# Mutating a nanobody against bacterial 3-oxoacyl-[acyl-carrier-protein] reductase

The nanobody covers a surface of this reductase built mostly from loops, with a few helices alongside. Hydrophobic, polar and charged side chains lie close together here. All structures and binding outcomes below are computational estimates, and none has been measured.

Target sequence: MFRLDGKVALVTGGTRGIGRSCSELLAQAGARVVMAYRGNAEAAQEAVAAIEAAGGQAEAVQLDVADGAAVDAVIKDVTKRLGGLDILVNNAGIARDQLLLRVKQDEIDQTFATNVAGAIYCAKAAIRPMMRAKAGRIINLSSVVGETGNPGQVVYSASKAALLGLTKTLAREYASRGITVNAVAPGYIDTDMTSSLSDEIKEGIVSSTPLGRVGRPEEVAAAVLFLASDEAGYVTGQTIRVNGGMYV

Starting nanobody: QVQLQESGGGLVQAGGSLRLSCAASGRTSSIYEIGWFRQAPGTEREFVAAISWSDGDSYYADSVKGRFTISIDKAKNTVYLQMNSLKPEDTAVYYCAALARVLEYHRALYWGQGTQVTVSS

Folding the sequences together gives this model.
């Protein structure tokens, strides 16, 4: 159950944080995982090695998702070399957070180019092999703040809200082709492995989260694995919120 | 967690000057920017100025532009608001606020307790 044997997956931002946990879990389930990364080749090599050491199949590819031509080239290459593309996880994203009156145009442009246009470019390129296969899974990593908002995060929140709209549209457009499109909206997730949160910060998060703790990246990845599986074939256009109850 | 403490408020005659200080403590490495807001009695809190912690880039409300200067001393973890050519309409409680990282993609806005500035005519 929830096996991905013989599937090819692309995870953008797939070598660190939530994206890395997605890559690891999809590979553990039997998928061949291509992890796109933008600039940290060392982290990418480490992520590949970790997956291979656990018996999985992975590779890494440098890709700035804001570059639509590069996206098209990478996905064509992956499709040709690996025989298709079955699963796309749009996880690449950036945050350039400031109070509204200090927000700059280039920060808006960069954030939307990566978080929104990049997701669209990847989906556009992935649709072709998925239509040929009459099967596919697109999973977009949104955020709880895309629905709740958060002071100081107007551009990031707007970009993550935009993913919900494109999820719904693509789900409707491609359902007849056997392709599902869904979002996962994480809440507070602890991806910082180099330092622990102070007890004071943890207490603040605990008080706002009914489950009383921060989530783990693997708990987000589990929702992504479910949505990527054959078992999720009737789930499309939906948003799975992985937030410990902080937003329902 | 970030704690903010304002100082430097007081009574000044119109046309005079004051310098407010905002001392930050706690996880100051998590701060992206510090700003000043003010609230006069019976009004809503309004933006005054803000400065980027990393590069010193700043922005001012139109009502104070040219008269107020925001600056940062990273060594002391302190942000200053130099207020020149003060007018009676500048009378307010001035609050310092910091936008800081809590988690990779989550921020919080922390507030100080406020300092009273009174400008007499």
């Amino acid at each position: 159950m929830f096996r991905l044997d013989g599937k090819v997956a692309l995870v953008t931002g797939g070598t660190r944080g939530i994206g890395r946990s997605c890559s690891e879990l999809l590979a553990q389930a039997g998928a061949r995982v291509v992890m796109a990364y933008r600039g940290n080749a060392e982290a990418a090599q480490e992520a590949v090695a970790a997956i291979e050491a656990a018996g999985g199949q992975a590779e890494a590819v440098q890709l700035d998702v804001a570059d639509g031509a590069a996206v098209d080239a990478v996905i064509k290459d992956v499709t040709k070399r690996l025989g298709g593309l079955d699963i796309l996880v749009n996880n690449a994203g950036i945050a350039r957070d400031q109070l509204l009156l200090r927000v700059k145009q280039d920060e808006i442009d960069q954030t939307f180019a990566t978080n929104v246009a990049g997701a669209i470019y990847c989906a556009k390129a992935a649709i072709r092999p998925m239509m040929r296969a009459k099967a596919g899974r697109i999973i977009n990593l949104s955020s709880v703040v895309g629905e709740t908002g958060n002071p100081g995060q107007v551009v990031y929140s707007a970009s993550k809200a935009a993913l919900l709209g494109l999820t719904k549209t693509l789900a409707r457009e491609y359902a007849s082709r056997g392709i599902t499109v869904n979002a996962v909206a994480p809440g507070y997730i602890d991806t910082d492995m180099t330092s622990s949160l102070s007890d004071e910060i943890k207490e603040g998060i605990v008080s706002s989260t009914p489950l009383g703790r921060v989530g783990r990246p693997e708990e987000v990845a589990a929702a992504v694995l479910f949505l990527a599986s054959d078992e999720a074939g009737y789930v499309t256009g939906q948003t799975i919120r992985v937030n410990g109850g902080m937003y329902v | 967690q970030v704690q903010l403490q304002e100082s430097g408020g007081g009574l000044v005659q119109a046309g005079g000057s004051l310098r407010l200080s905002c001392a930050a403590s706690g996880r100051t490495s998590s701060i992206y920017e510090i700003g000043w807001f003010r609230q006069a009695p019976g009004t809503e809190r309004e933006f005054v100025a803000a400065i980027s912690w990393s590069d010193g880039d700043s922005y001012y409300a139109d009502s104070v532009k040219g008269r107020f200067t925001i600056s940062i001393d990273k060594a002391k973890n302190t942000v200053y608001l130099q207020m020149n050519s003060l007018k009676p309409e500048d009378t307010a409680v001035y609050y310092c606020a910091a936008l800081a990282r809590v988690l990779e993609y989550h921020r919080a806005l922390y507030w100080g307790q406020g300092t009273q500035v009174t400008v007499s005519s």

Numbering is sequential along each chain, without antibody conventions. Mutations always belong to the binder. Each design is compared with the parent sequence, the best so far.

Initially, the binder's CDR3 lies across target Y156, Y188 and their neighbours, while CDR1 and CDR2 meet target L99, L101 and R102.

## Design 1: D57G, L99T, V102T, L103G

Predicted binding moves downward, with no reliable pose. In the parent, binder D57 forms salt bridges with target R102 and K104, while binder L99 rests on target Q98 and G152, and binder L103 on target Y188. Binder V102 only grazes the target. Losing either charge or hydrophobic bulk could be responsible.

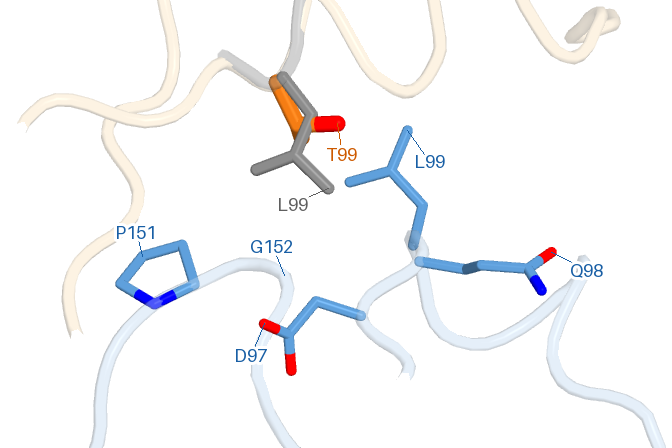
L99T, overlaid on the parent's pose near target Q98 and G152, with the old side chain gray, the new orange and the target blue. Only one of the repeated predictions is pictured each time, with dashes for its possible hydrogen bonds; a bond that most other predictions lack is treated as absent in the text.

## Design 2: L103F, E104D, Y105H, R107P

With these mutations, the binder is expected to underperform its parent, and its placement becomes uncertain. Binder E104 pairs with target R16, binder Y105 lies against target A95 and Y156, and binder R107 donates a backbone hydrogen bond to target N150. Aspartate shortens the reach, histidine shrinks the ring and proline lacks a backbone NH, so several explanations compete.

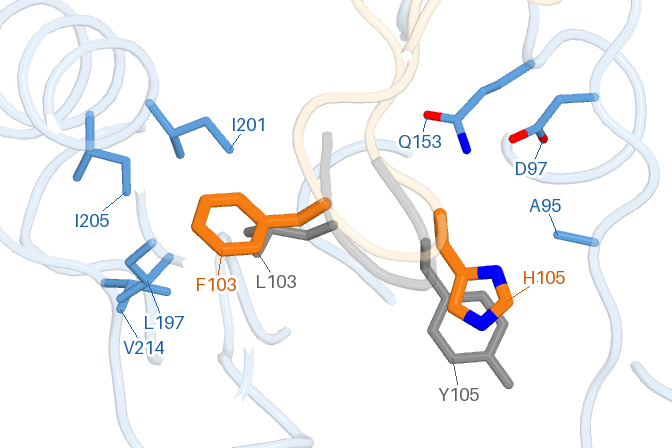
Y105H and L103F, with target A95, Q153 and L197.

## Design 3: R101P, L103F

Once this pair is introduced, the modelled interaction weakens and no dependable pose emerges. Binder R101 has no lasting contact to lose, but proline may distort CDR3. Alternatively, phenylalanine may fit poorly where binder L103 meets target Y188.

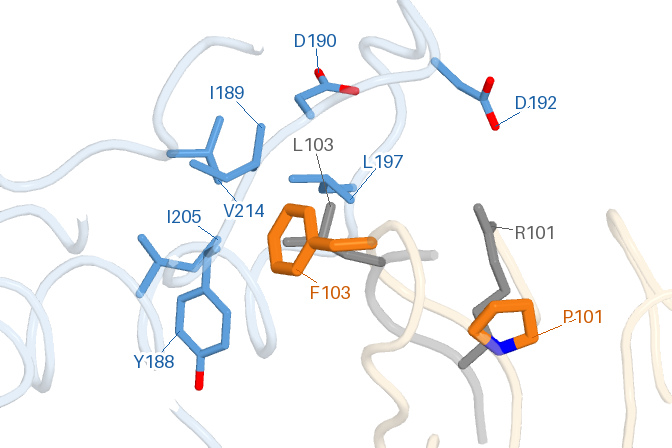
L103F and R101P, with target Y188, I189 and L197.

## Design 4: Y59R, L109G

Against the parent, the prediction is worse, without a settled binding mode. Binder Y59 covers target L101 and R102, so arginine would bring like charges together. Glycine removes the side chain with which binder L109 touches target L99 and P151. Either could matter.

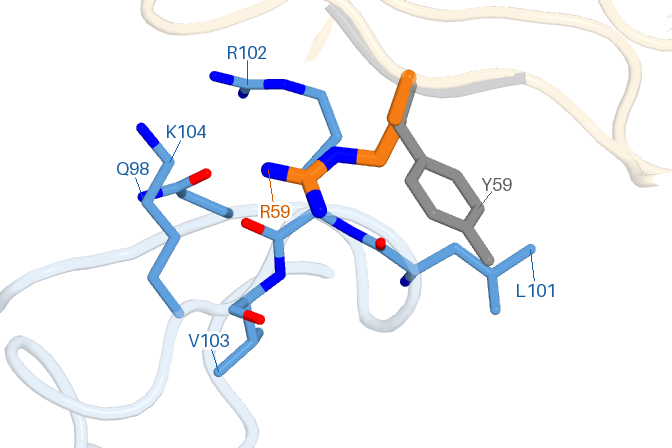
Y59R, overlaid on the parent's pose near target L101 and R102.

## Design 5: A50Q, L99Y

This binder is expected to bind less tightly, and cannot be positioned reliably. Binder A50 sits against target R102, and binder L99 against target Q98 and G152. Both replacements are larger, suggesting crowding at one site or both.

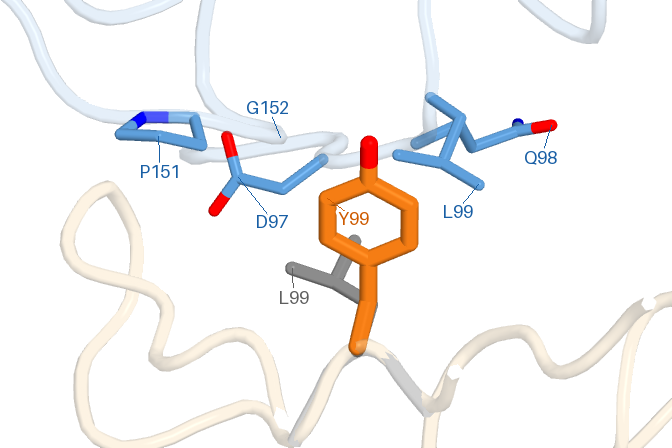
L99Y, overlaid on the parent's pose near target Q98 and G152.

## Design 6: D57Q, Y59L

Interaction is predicted to be disfavoured, leaving the pose unresolved. Neutral glutamine cannot keep binder D57's salt bridges to target R102 and K104, and leucine may cover target L101 less well than tyrosine.

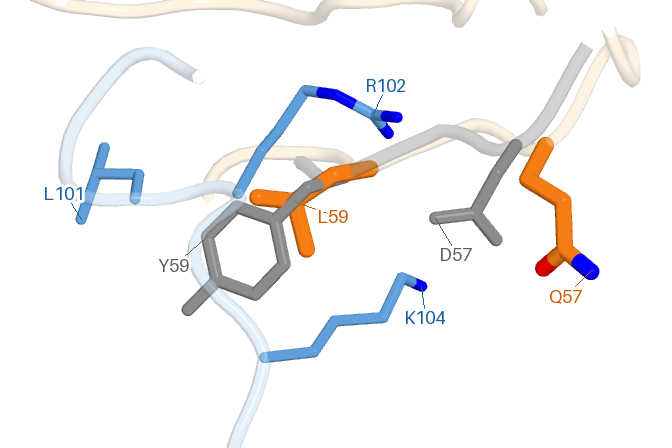
D57Q and Y59L, with target L101, R102 and K104.

## Design 7: S52E, D57S, R101W, L103D

Computed binding falls, and no trustworthy complex forms. Binder position 57 loses its charge, and an acid replaces the leucine against target Y188, both plausible costs. Binder S52 and R101 make little contact, so their part is unclear. The starting nanobody remains the parent.

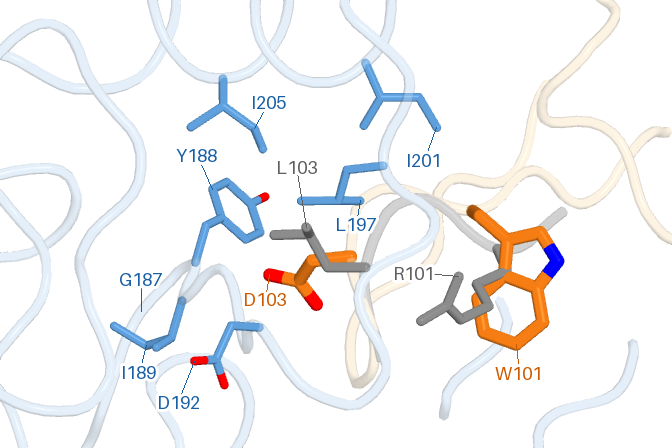
L103D and R101W, with target Y188, I189 and L197.

## Design 8: V102I, H106F

Carrying this pair, the binder is predicted to outbind its parent. Binder H106 contacts only target Y188, whereas F106 also reaches target V144, V145 and G187. A nonpolar ring plausibly suits this hydrophobic patch better than histidine. Binder I102 now rests against target I201, which valine only brushed, although binder R27 loses that contact. The mutations' shares cannot be separated, and both carry forward.

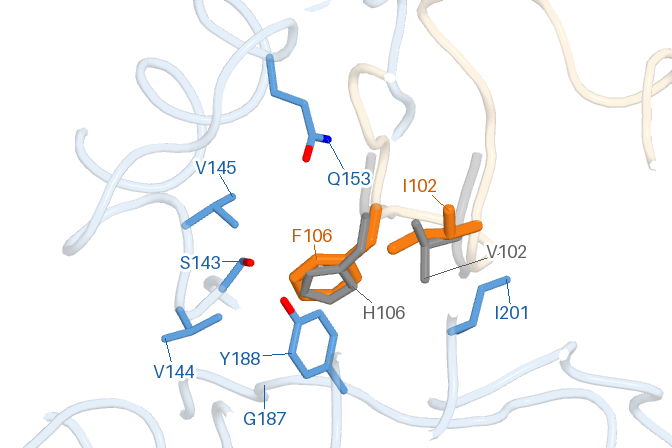
H106F and V102I, with target V144, V145, Y188 and I201.

## Design 9: Y105L, F106Y

The modelled interaction weakens sharply, with no credible pose. Binder Y105 hydrogen-bonds to the backbone of target G93 and lies against target A95 and Y156, and leucine offers neither its ring nor its hydroxyl. Tyrosine at binder 106 may meanwhile push a hydroxyl into the hydrophobic patch.

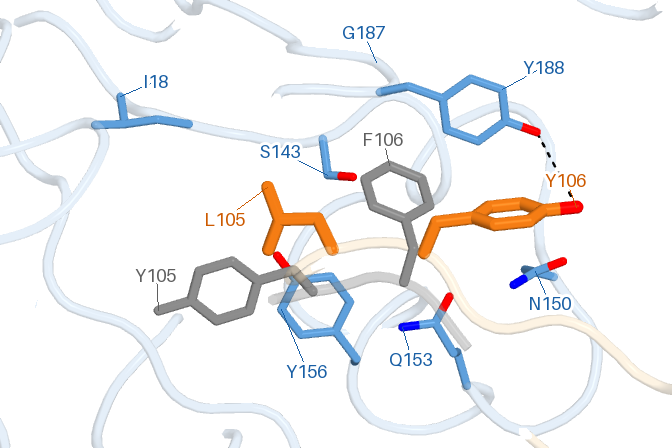
Y105L and F106Y, with target Q153, Y156 and Y188.

## Design 10: Y32F, I51H, D57G, Y105V

Relative to the parent, the prediction is far worse, and the docking is uncertain. Binder Y32 and I51 hardly reach the target. Likelier causes are losing binder D57's salt bridges or binder Y105's fit beside target G93 and Y156.

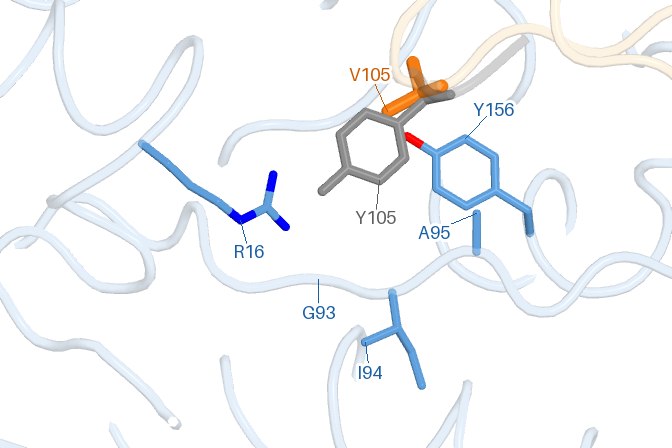
Y105V, with target G93, A95 and Y156.

## Design 11: E104F, F106Y

The binder is expected to bind much less tightly, and finds no convincing pose. Phenylalanine cannot reproduce binder E104's salt bridge to target R16 or its hydrogen bond to target T191. F106Y again accompanies another mutation, so its own cost stays unknown.

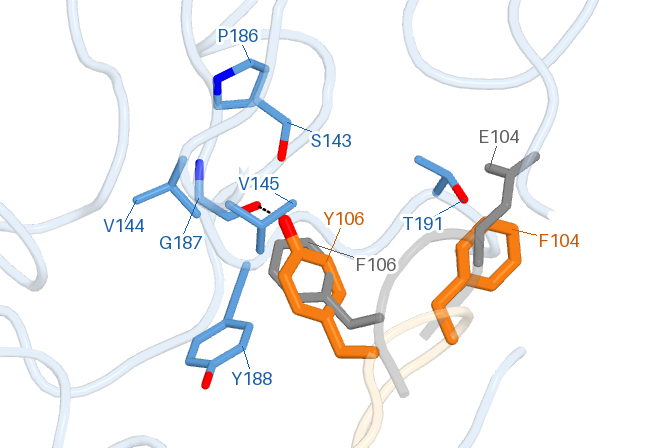
F106Y and E104F, with target V144, Y188 and T191.

## Design 12: Y32L, R107A

Interaction is predicted to be strongly favoured. Binder A107 keeps the backbone hydrogen bonds to target N150 and Q153 but gives up arginine's salt bridge to target D97. Binder R101 takes over that bridge, suggesting that the smaller side chain makes room for it.

Binder L32, like the tyrosine before it, only skims target D97, and binder Y59 loses contact with target R102. Neither mutation is tested alone, and both enter the parent sequence.

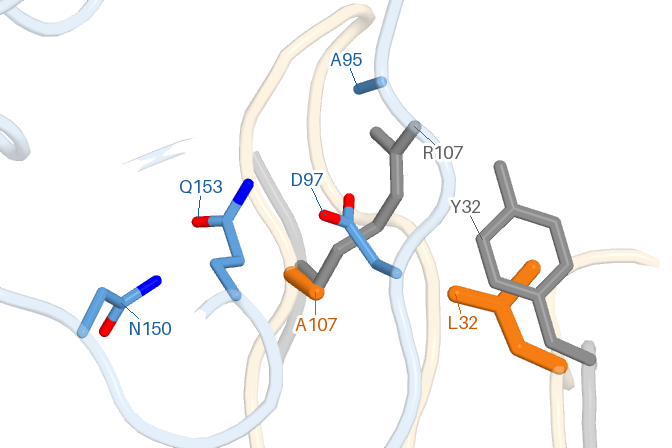
R107A and Y32L, with target D97, N150 and Q153.

## Design 13: L32S, E104S

Predicted binding moves downward. Binder S104 keeps the hydrogen bond to target T191 but loses the salt bridge to target R16, a possible cause. Binder position 32 remains marginal, and binder Y59 regains contact with target R102 without rescuing the design.

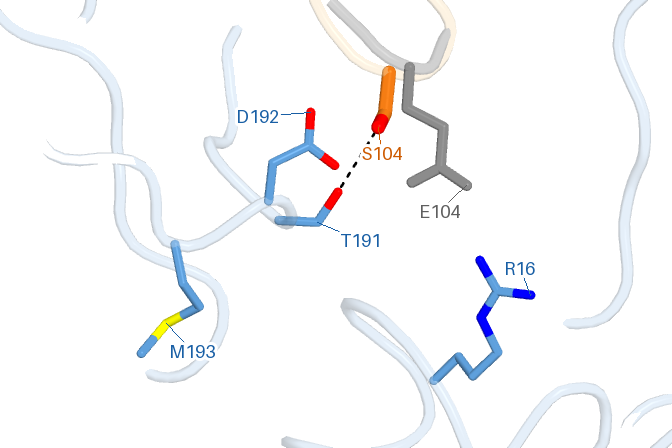
E104S, with target R16 and T191.

## Design 14: E33D, Y59H, L103I, A108K

With this set, the binder should outbind its parent, according to the model. Binder I103 extends leucine's contact with target Y188 to target I189, D190 and L197, perhaps because its branching fits better.

Binder D33 retains glutamate's contacts, including the salt bridge to target R102 and the hydrogen bond to target L99's backbone. Binder H59 still touches target L101, and position 108 still makes no persistent contact. All four carry forward, with the credit undivided.

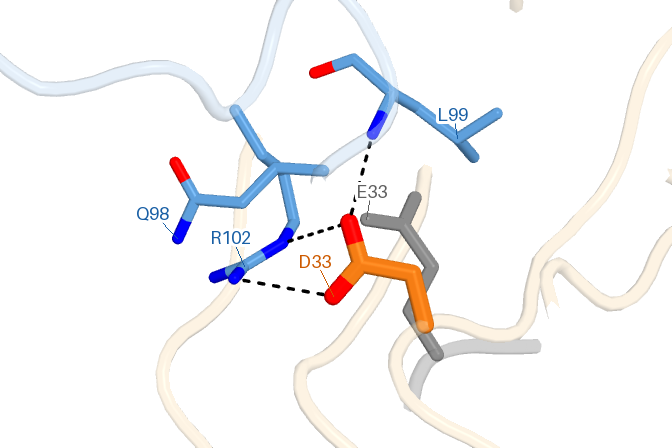
E33D, with target Q98, L99 and R102.

## Design 15: D33P, I102Q, E104R, F106L

The computed interaction weakens greatly, and the pose becomes unreliable. Proline removes the acid facing target R102, glutamine puts a polar group against target I201, and leucine takes the ring from the target V144 patch. Binder E104 bonds only to target T191 in this parent, but arginine there might repel target R16.

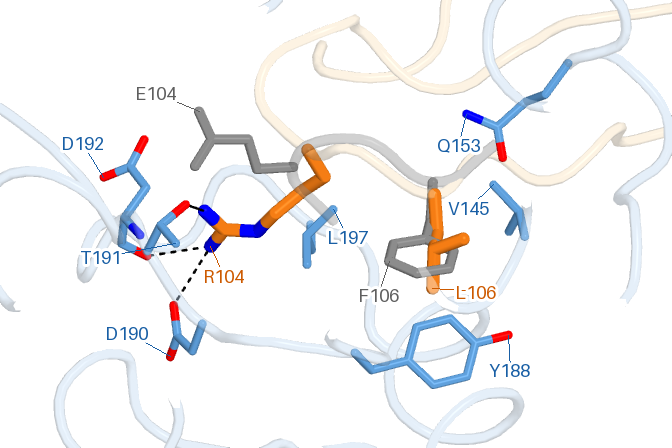
F106L and E104R, with target V145, Y188 and T191.

## Design 16: L32E, L109K

Compared with the parent, predicted binding is far worse. Both positions make only glancing contact before and after, binder 32 with target D97 and binder 109 with target L99. However, binder R101 loses its salt bridge to target D97, possibly because the new glutamate competes for the arginine or repels D97. New contacts from binder H59 to target R102 and binder A107 to target D97 do not compensate.

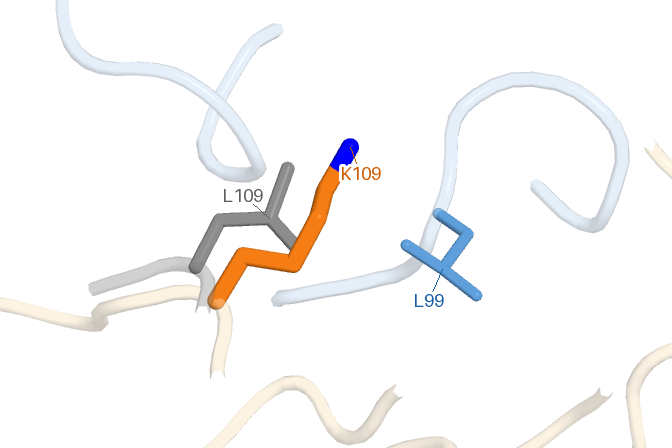
L109K, with target L99.

## The resulting nanobody

Design 14 is the best overall, with a confidently modelled interface and predicted binding far better than the start. It carries Y32L, E33D, Y59H, V102I, L103I, H106F, R107A and A108K.

Final sequence: QVQLQESGGGLVQAGGSLRLSCAASGRTSSILDIGWFRQAPGTEREFVAAISWSDGDSHYADSVKGRFTISIDKAKNTVYLQMNSLKPEDTAVYYCAALARIIEYFAKLYWGQGTQVTVSS

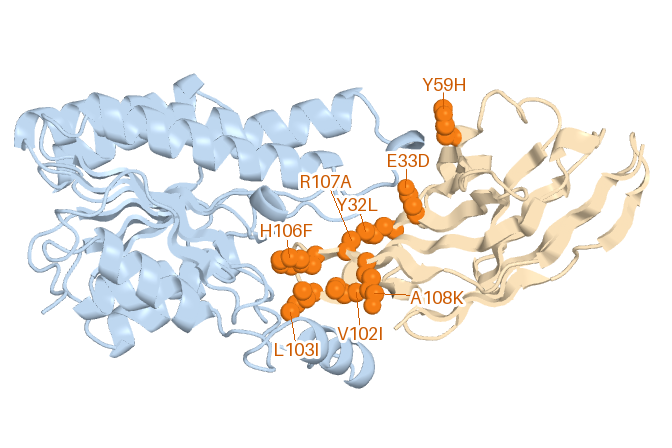
The final complex, with the target pale blue, the binder pale orange and mutated side chains as orange spheres.

## What this target wants

The predictions favour a hydrophobic CDR3 core: phenylalanine at binder 106 against target V144, V145 and Y188, isoleucines at binder 102 and 103 against target I201 and Y188, and tyrosine at binder 105 beside target G93 and Y156. A small residue at binder 107 keeps the backbone bonds to target N150 and Q153, while binder R101 pairs with target D97.

Around this core, they favour acids at binder 33 and 57 facing target R102, glutamate at binder 104 near target T191, leucine at binder 99, and a ring at binder 59 over target L101.

Because mutations come in groups, the cautions are tentative. The predictions argue against removing those acids, replacing Y105 or F106, putting proline in CDR3, enlarging binder 50 and 99 together, or charging binder 32 and 109 together, even though those two scarcely touch the target.